Side-chain edits in a minibinder against a Streptomyces sigma factor domain protein

The binder covers a largely helical surface of its target, an RNA polymerase sigma factor 70 region 4 type 2 domain-containing protein from Streptomyces. The surface combines aromatic and small nonpolar side chains with a polar stretch and neighbouring loops.

Target sequence: MDLKTTDDDGEFSADTWAGQSSFTEFYASEVRRIVLFVYKNGATWDDAWDATQNAFAEAFQRWDGIDYPAKYVRRTALRNYRAQRQRSDEDVRRATEAEWCYLPSFDQLKILDEEKEVIDAIAQLPERQREVMAWHYDGFSISEISELLSVDASRVRSNLHLARKKLKEALNDNRDWFMGGDK

Starting binder, 93 residues: MEEFLKELKKFRKLVKKFASDKHKKVFDKINKVINIISKSAKNMSHYEILVKMILIDVLLKIEKKKSKDSKILEELIKFIRKIYKNFYIKYFL

Structure prediction before any mutation:
Amino acid sequence: MDLKTTDDDGEFSADTWAGQSSFTEFYASEVRRIVLFVYKNGATWDDAWDATQNAFAEAFQRWDGIDYPAKYVRRTALRNYRAQRQRSDEDVRRATEAEWCYLPSFDQLKILDEEKEVIDAIAQLPERQREVMAWHYDGFSISEISELLSVDASRVRSNLHLARKKLKEALNDNRDWFMGGDK
Amino acid sequence: MEEFLKELKKFRKLVKKFASDKHKKVFDKINKVINIISKSAKNMSHYEILVKMILIDVLLKIEKKKSKDSKILEELIKFIRKIYKNFYIKYFL
């Protein structure tokens, strides 16, 4: 079955592909959440948007072959972010010049004040702890996270425990009502 | 909608300004997609417009893989992404 969106001469059938309603619905409902996912993994807002758009462009090209788009796009976005981070260590400084006048990004994404503090706290965790917590916060099970990260389930549980402990400490000044250890 | 179409027109002018024999095929495809949006935007859902803009992004990324160190393609990708990021924020959030 050759339902792909490209050919040798790049005879892309824009009208034919434009009928992929499940991709468009997924994009519209999920791009906000996936940008936040990348942000929780330590990205700047501009890097989170860029990595997410790269991931959706890859998903666009192979949509019919993706069984679990929520998992695929998140994993792809992290891969893109990490590759981008390795190529340039000056992107954070450049982002503070012009594009940060474009913010604040929590307001752009309509994030409730209650969530903002938790999302920022997750982004400040040590790398493995924030990665595990970012997946867990988005509703992925311990067994799914274990498979995604190629780490034993016991190690995932240990990292979640450490992450919750650090989040409680970070909000120690009477904010633990906000951090009930839930998802 | 008028602001979006103005930005898309600026993007189109930039595509035409940088047209070369090397990238002519992909730029012709992009112009076709832009024409569809421009002529039919009133009758297209916002979802359809988003998908067509993502298609432009994909066409540019494929061409960029073939053409190492193409700053022109990088600038076009940045531009179209700014356009559809703003479109998404306005119409979906």

The binder's third helix lies against target Phe12, Phe23, Tyr27 and Phe60, and its fourth reaches Trp49, Gln53 and Asn54. All structures and outcomes here are computed, so each verdict comes from prediction and none from an assay. Each variant is built on and compared with the reference, the best design so far. Edited residues belong to the binder, and their contact partners to the target.

(1) The first variant combines Lys61 to Met, Glu75 to Ile and Lys82 to Arg. Lys61 grazes Asn54 and Ala57, while the other two have no stable partner. Predicted affinity improves, and the variant becomes the reference. The binder shifts, Met61 packs against Ala57, and binder Tyr84 gains Tyr27. A nonpolar chain plausibly suits alanine's methyl group better than lysine does, although the edits cannot be credited separately.

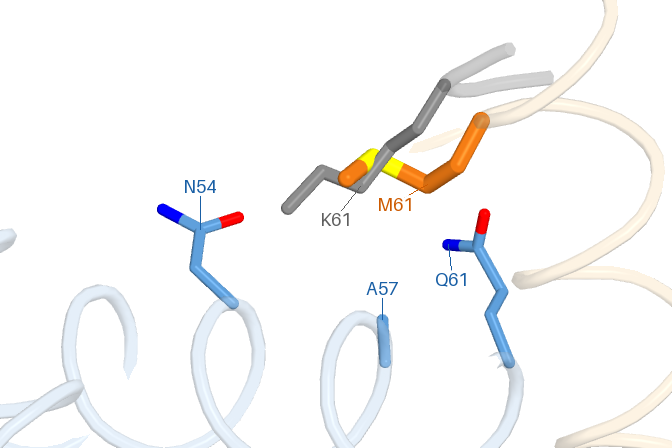
Lys61 to Met near target Asn54, Ala57 and Gln61, with the old side chain gray, the new one orange and target residues blue. Dashes in these pictures mark polar contacts in a single prediction; the text counts only contacts that most of the models share.

(2) Leu55 to Ile, Ile62 to Gln and Phe92 to Tyr alter residues resting on Phe12 and Phe60, on Gln61, and on Ala28, respectively. The binder is expected to bind less tightly. In a shifted pose, Ile55 adds Ala14 and Gln62 hydrogen-bonds to Gln61, but Tyr92 loses steady contact. The new interactions may not repay the lost nonpolar packing.

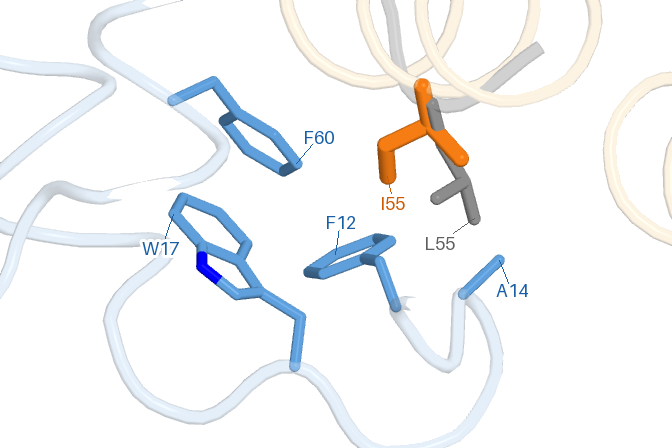
Leu55 to Ile beside target Phe12, Ala14, Trp17 and Phe60.

(3) Val51 to Arg, Asp57 to Gly and Arg81 to Glu come together. Val51 lies on Gln20 and Thr24, Asp57 brushes Ala57, and Arg81 packs against Gln53 and hydrogen-bonds to Asn54. Predicted binding is far worse than that of the reference, and the binder cannot be placed reliably. Crowding at position 51, a helix loosened by glycine, or charge reversal near the acidic Asp50 could each contribute.

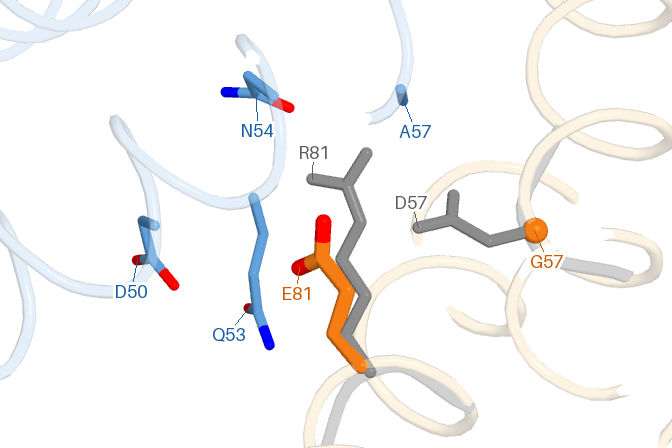
Arg81 to Glu and Asp57 to Gly, laid onto the reference pose near target Asp50, Gln53, Asn54 and Ala57.

(4) Tyr47 to Ala, Leu50 to Ile and Ile62 to Val all fall in the third helix. Tyr47 covers Thr24, Glu25 and Ala28, Leu50 meets Tyr27, and Ile62 meets Gln61. Computed affinity declines steeply, and no dependable pose emerges. Removing the aromatic ring while reshaping or shortening the other side chains probably leaves too little packing.

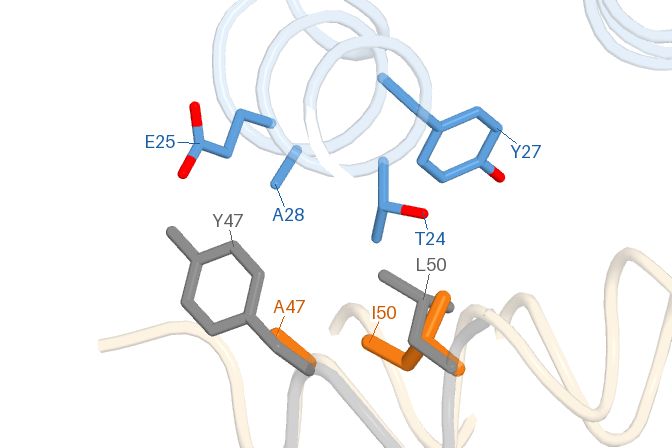
Tyr47 to Ala and Leu50 to Ile, laid onto the reference pose near target Thr24, Glu25, Tyr27 and Ala28.

(5) Ile36 to Val shortens a second-helix residue with no lasting target contact. The binder is expected to bind about as tightly, and the reference stands. Val36 also stays clear of the target. Salt bridges appear elsewhere, from binder Lys29 to Asp7 and from Lys78 to Asp50, without evident benefit.

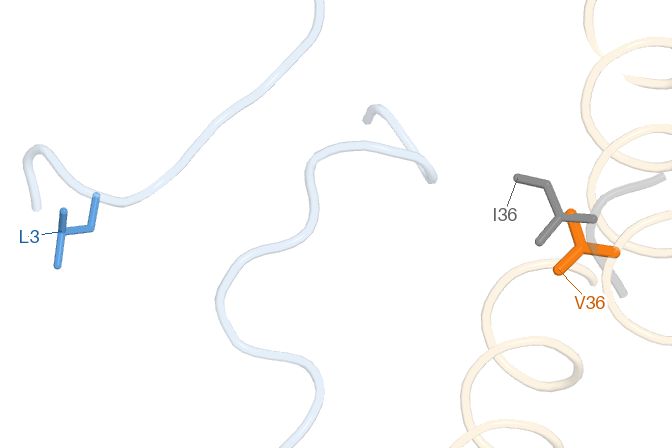
Ile36 to Val, with target Leu3.

(6) Val33 to Ser changes another second-helix residue without a steady partner. Modelled binding is far worse than that of the reference, with no trustworthy placement. Target contacts do not explain this. Valine may support the binder's own hydrophobic core in a way that a small polar serine cannot.

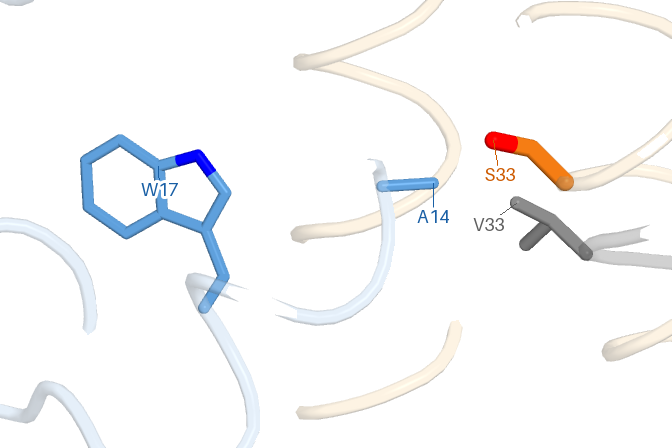
Val33 to Ser, with target Ala14 and Trp17.

(7) Arg81 to Ser, Lys85 to Leu and Tyr88 to Glu rework the fourth helix. Arg81 engages Gln53 and Asn54, Lys85 lies on Trp49, and Tyr88 touches Val31 and hydrogen-bonds to the Ala28 backbone. Predicted affinity falls sharply, and the pose becomes uncertain. Exchanging two positive charges and an aromatic ring for neutral and acidic groups probably fits poorly near Asp46 and Asp50, though no single edit can be blamed.

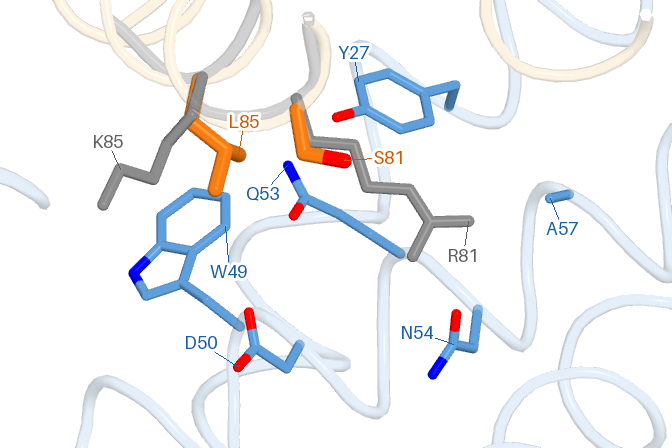
Lys85 to Leu and Arg81 to Ser, laid onto the reference pose near target Tyr27, Trp49, Asp50, Gln53, Asn54 and Ala57.

(8) Lys85 to Arg alone changes the side chain lying on Trp49. The binder is expected to bind more tightly, and this variant becomes the reference. Arg85 keeps Trp49, packs against Gln53, and hydrogen-bonds to both Gln53 and the Tyr102 backbone. Its broad guanidinium group likely reaches acceptors that lysine misses while retaining the positive charge.

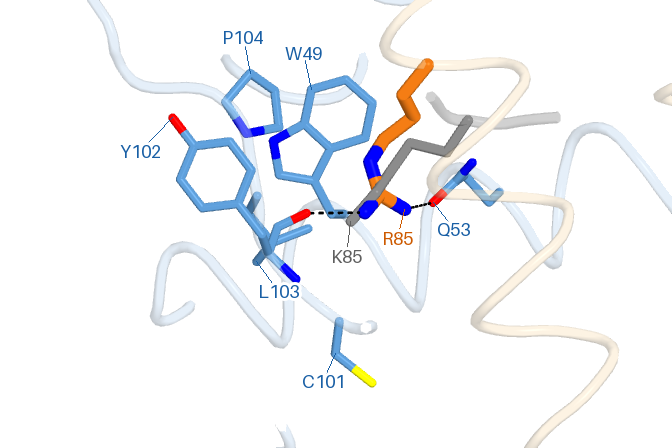
Lys85 to Arg among target Trp49, Gln53 and Cys101 through Pro104.

(9) Lys78 to Asn replaces a residue that packs against Cys101. Predicted binding is worse than that of the reference. Asn78 finds no stable partner, and binder Met61 and Arg85 lose packing on Asn54 and Gln53, respectively. Asparagine may be too short, and it gives up a positive charge near acidic target residues.

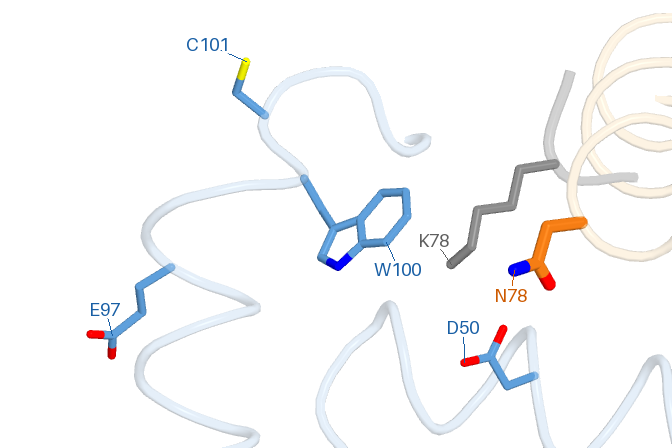
Lys78 to Asn near target Asp50, Glu97, Trp100 and Cys101.

(10) Asp57 to Leu changes a residue that has no persistent target contact in this reference. Computed affinity drops far below that of the reference, and no reliable pose remains. The contacts offer no explanation, although aspartate might help position neighbouring binder side chains.

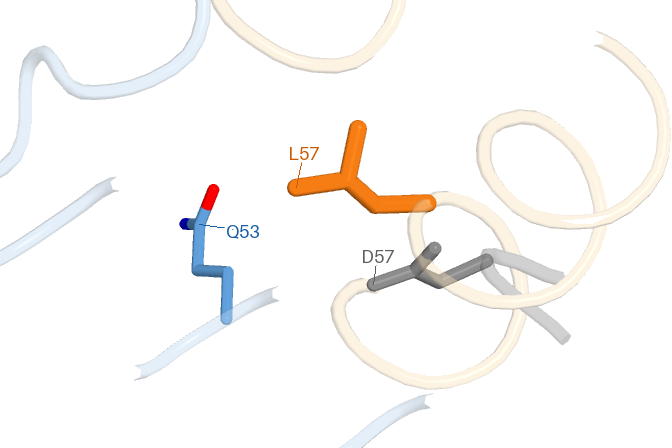
Asp57 to Leu near target Gln53.

(11) Leu55 to Glu, Glu74 to Asp and Leu93 to Asn are combined. Leu55 touches Phe60, Glu74 has no steady partner, and Leu93 lies on Leu109 and Lys110. The binder is expected to bind more tightly, and all three edits enter the reference. The pose shifts, Glu55 retains Phe60, Asp74 meets Val92, and binder Phe79 gains Leu103. Asn93 keeps its packing and hydrogen-bonds to the Lys110 backbone. An amide plausibly suits this loop, but its share of the gain is unresolved.

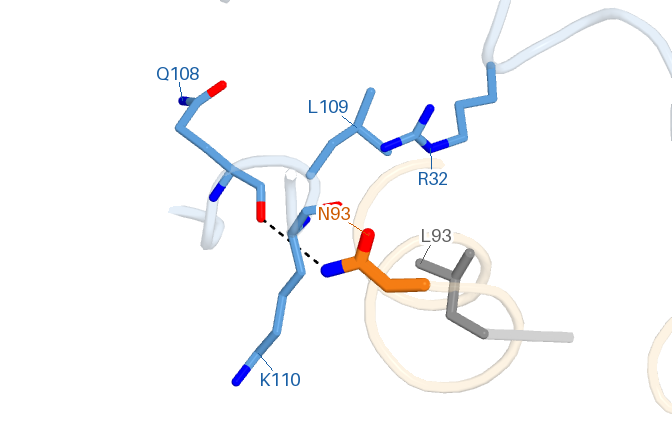
Leu93 to Asn beside target Arg32, Gln108, Leu109 and Lys110.

(12) Ile30 to Val trims a second-helix residue that lies away from the target. Predicted binding is on par with that of the reference, which is retained. Val30 makes no stable target contact, and binder Ile62 loses Phe12. As at position 36, remaining branched and nonpolar appears sufficient.

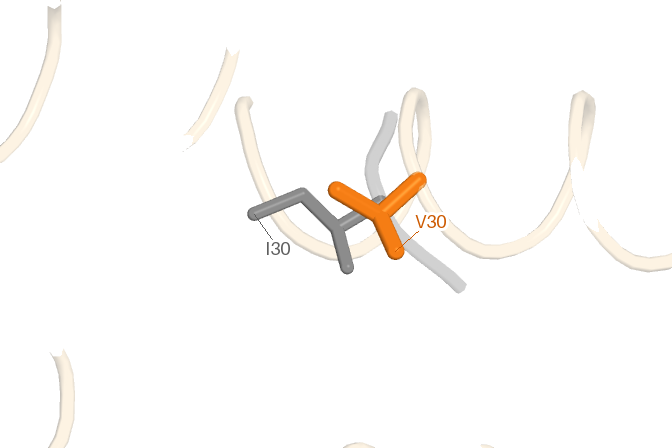
Ile30 to Val, with no target residue close enough to be drawn.

(13) This variant carries Lys10 to Val, Arg85 to Met and Ile89 to Thr. Lys10 has no steady partner. Arg85 now forms salt bridges with Asp46 and Asp50, hydrogen-bonds to Gln53 and packs on Trp49 and Phe106, while Ile89 meets Trp49, Asp107 and Gln108. Predicted affinity declines greatly. In a shifted pose, Met85 still packs against Trp49 and Gln53 but loses the polar bonds, and Thr89 moves to Pro104. Losing arginine's network is a likely cause, though this variant does not isolate it.

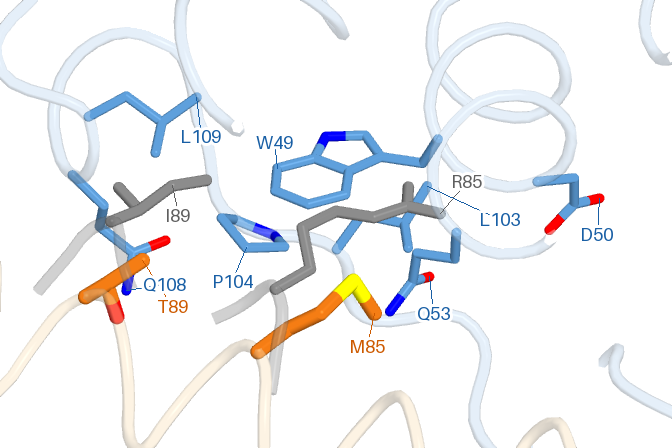
Arg85 to Met and Ile89 to Thr near target Trp49, Asp50, Gln53, Leu103, Pro104, Gln108 and Leu109.

(14) Arg81 to Lys alters a residue that packs against and hydrogen-bonds with both Gln53 and Asn54, the bond to Gln53 involving backbone. The binder is expected to bind about as tightly, so the reference keeps arginine. Lys81 reproduces these interactions, suggesting that either long, positive donor serves here.

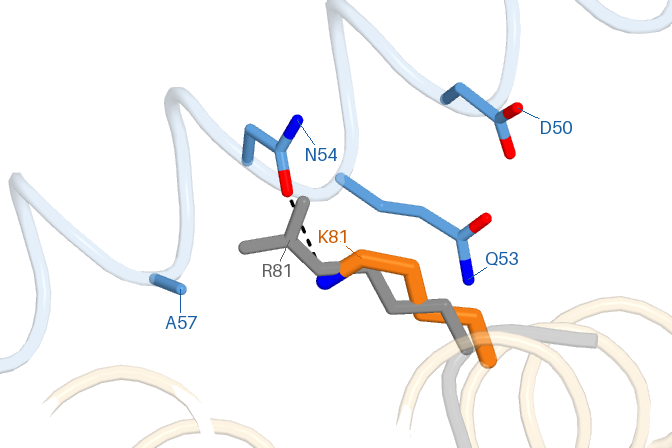
Arg81 to Lys beside target Asp50, Gln53, Asn54 and Ala57.

(15) Asp57 to Leu returns on the current reference, where the aspartate only skims Gln53 and Ala57. Modelled binding is worse than that of the reference, though the loss is milder than in variant 10. Leu57 packs against both residues, but binder Arg85 loses its Asp50 salt bridge and Gln53 hydrogen bond, and Arg81 loses packing on Asn54. Leucine may disturb the adjacent polar network, which could also account for the earlier result.

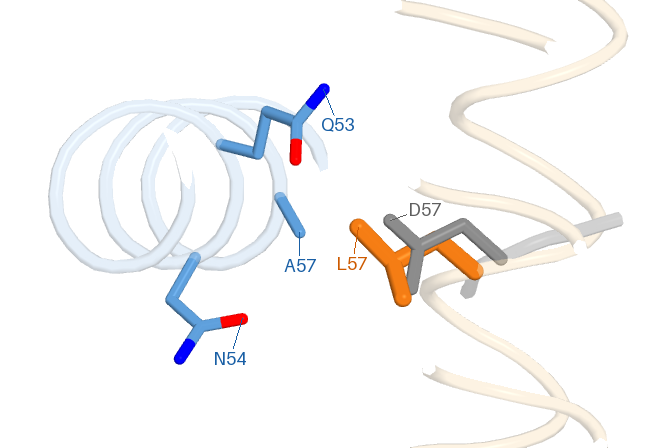
Asp57 to Leu beside target Gln53, Asn54 and Ala57.

The best design overall is variant 11, which carries Glu55, Met61, Asp74, Ile75, Arg82, Arg85 and Asn93. It is predicted to bind far better than the start, with a confidently modelled interface.

Final binder: MEEFLKELKKFRKLVKKFASDKHKKVFDKINKVINIISKSAKNMSHYEILVKMIEIDVLLMIEKKKSKDSKILDILIKFIRRIYRNFYIKYFN

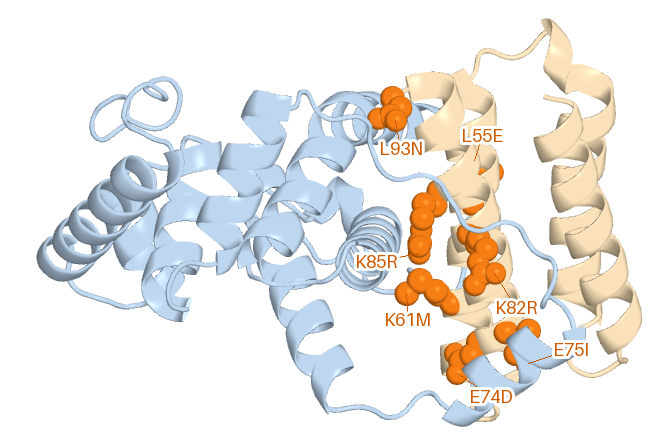
The final complex, with the target pale blue, the binder pale orange and side chains that differ from the start shown as orange spheres.

The predictions favor a binder that pairs nonpolar packing with positively charged hydrogen-bond donors. Binder Tyr47, Leu50, Val51, Ile54, Val58, Met61 and Ile62 cover the target patch around Phe12, Phe23, Thr24, Tyr27, Ala57 and Phe60, while Tyr88 meets Val31. Arginine at binder position 85 has the clearest support, lying on Trp49 and bonding to Asp46, Asp50 and Gln53. Position 81 accepts arginine or lysine opposite Gln53 and Asn54, and position 78 prefers lysine to asparagine. Binder Ile75, Phe79, Ile89 and Asn93 engage the target's loop residues from Trp100 to Lys110, though their separate contributions are untested.

The predictions disfavor leucine at binder position 57 and serine at 33, although the original residues make little or no target contact. They also disfavor combinations that strip the charge from 81 or 85 or reduce the third helix's packing.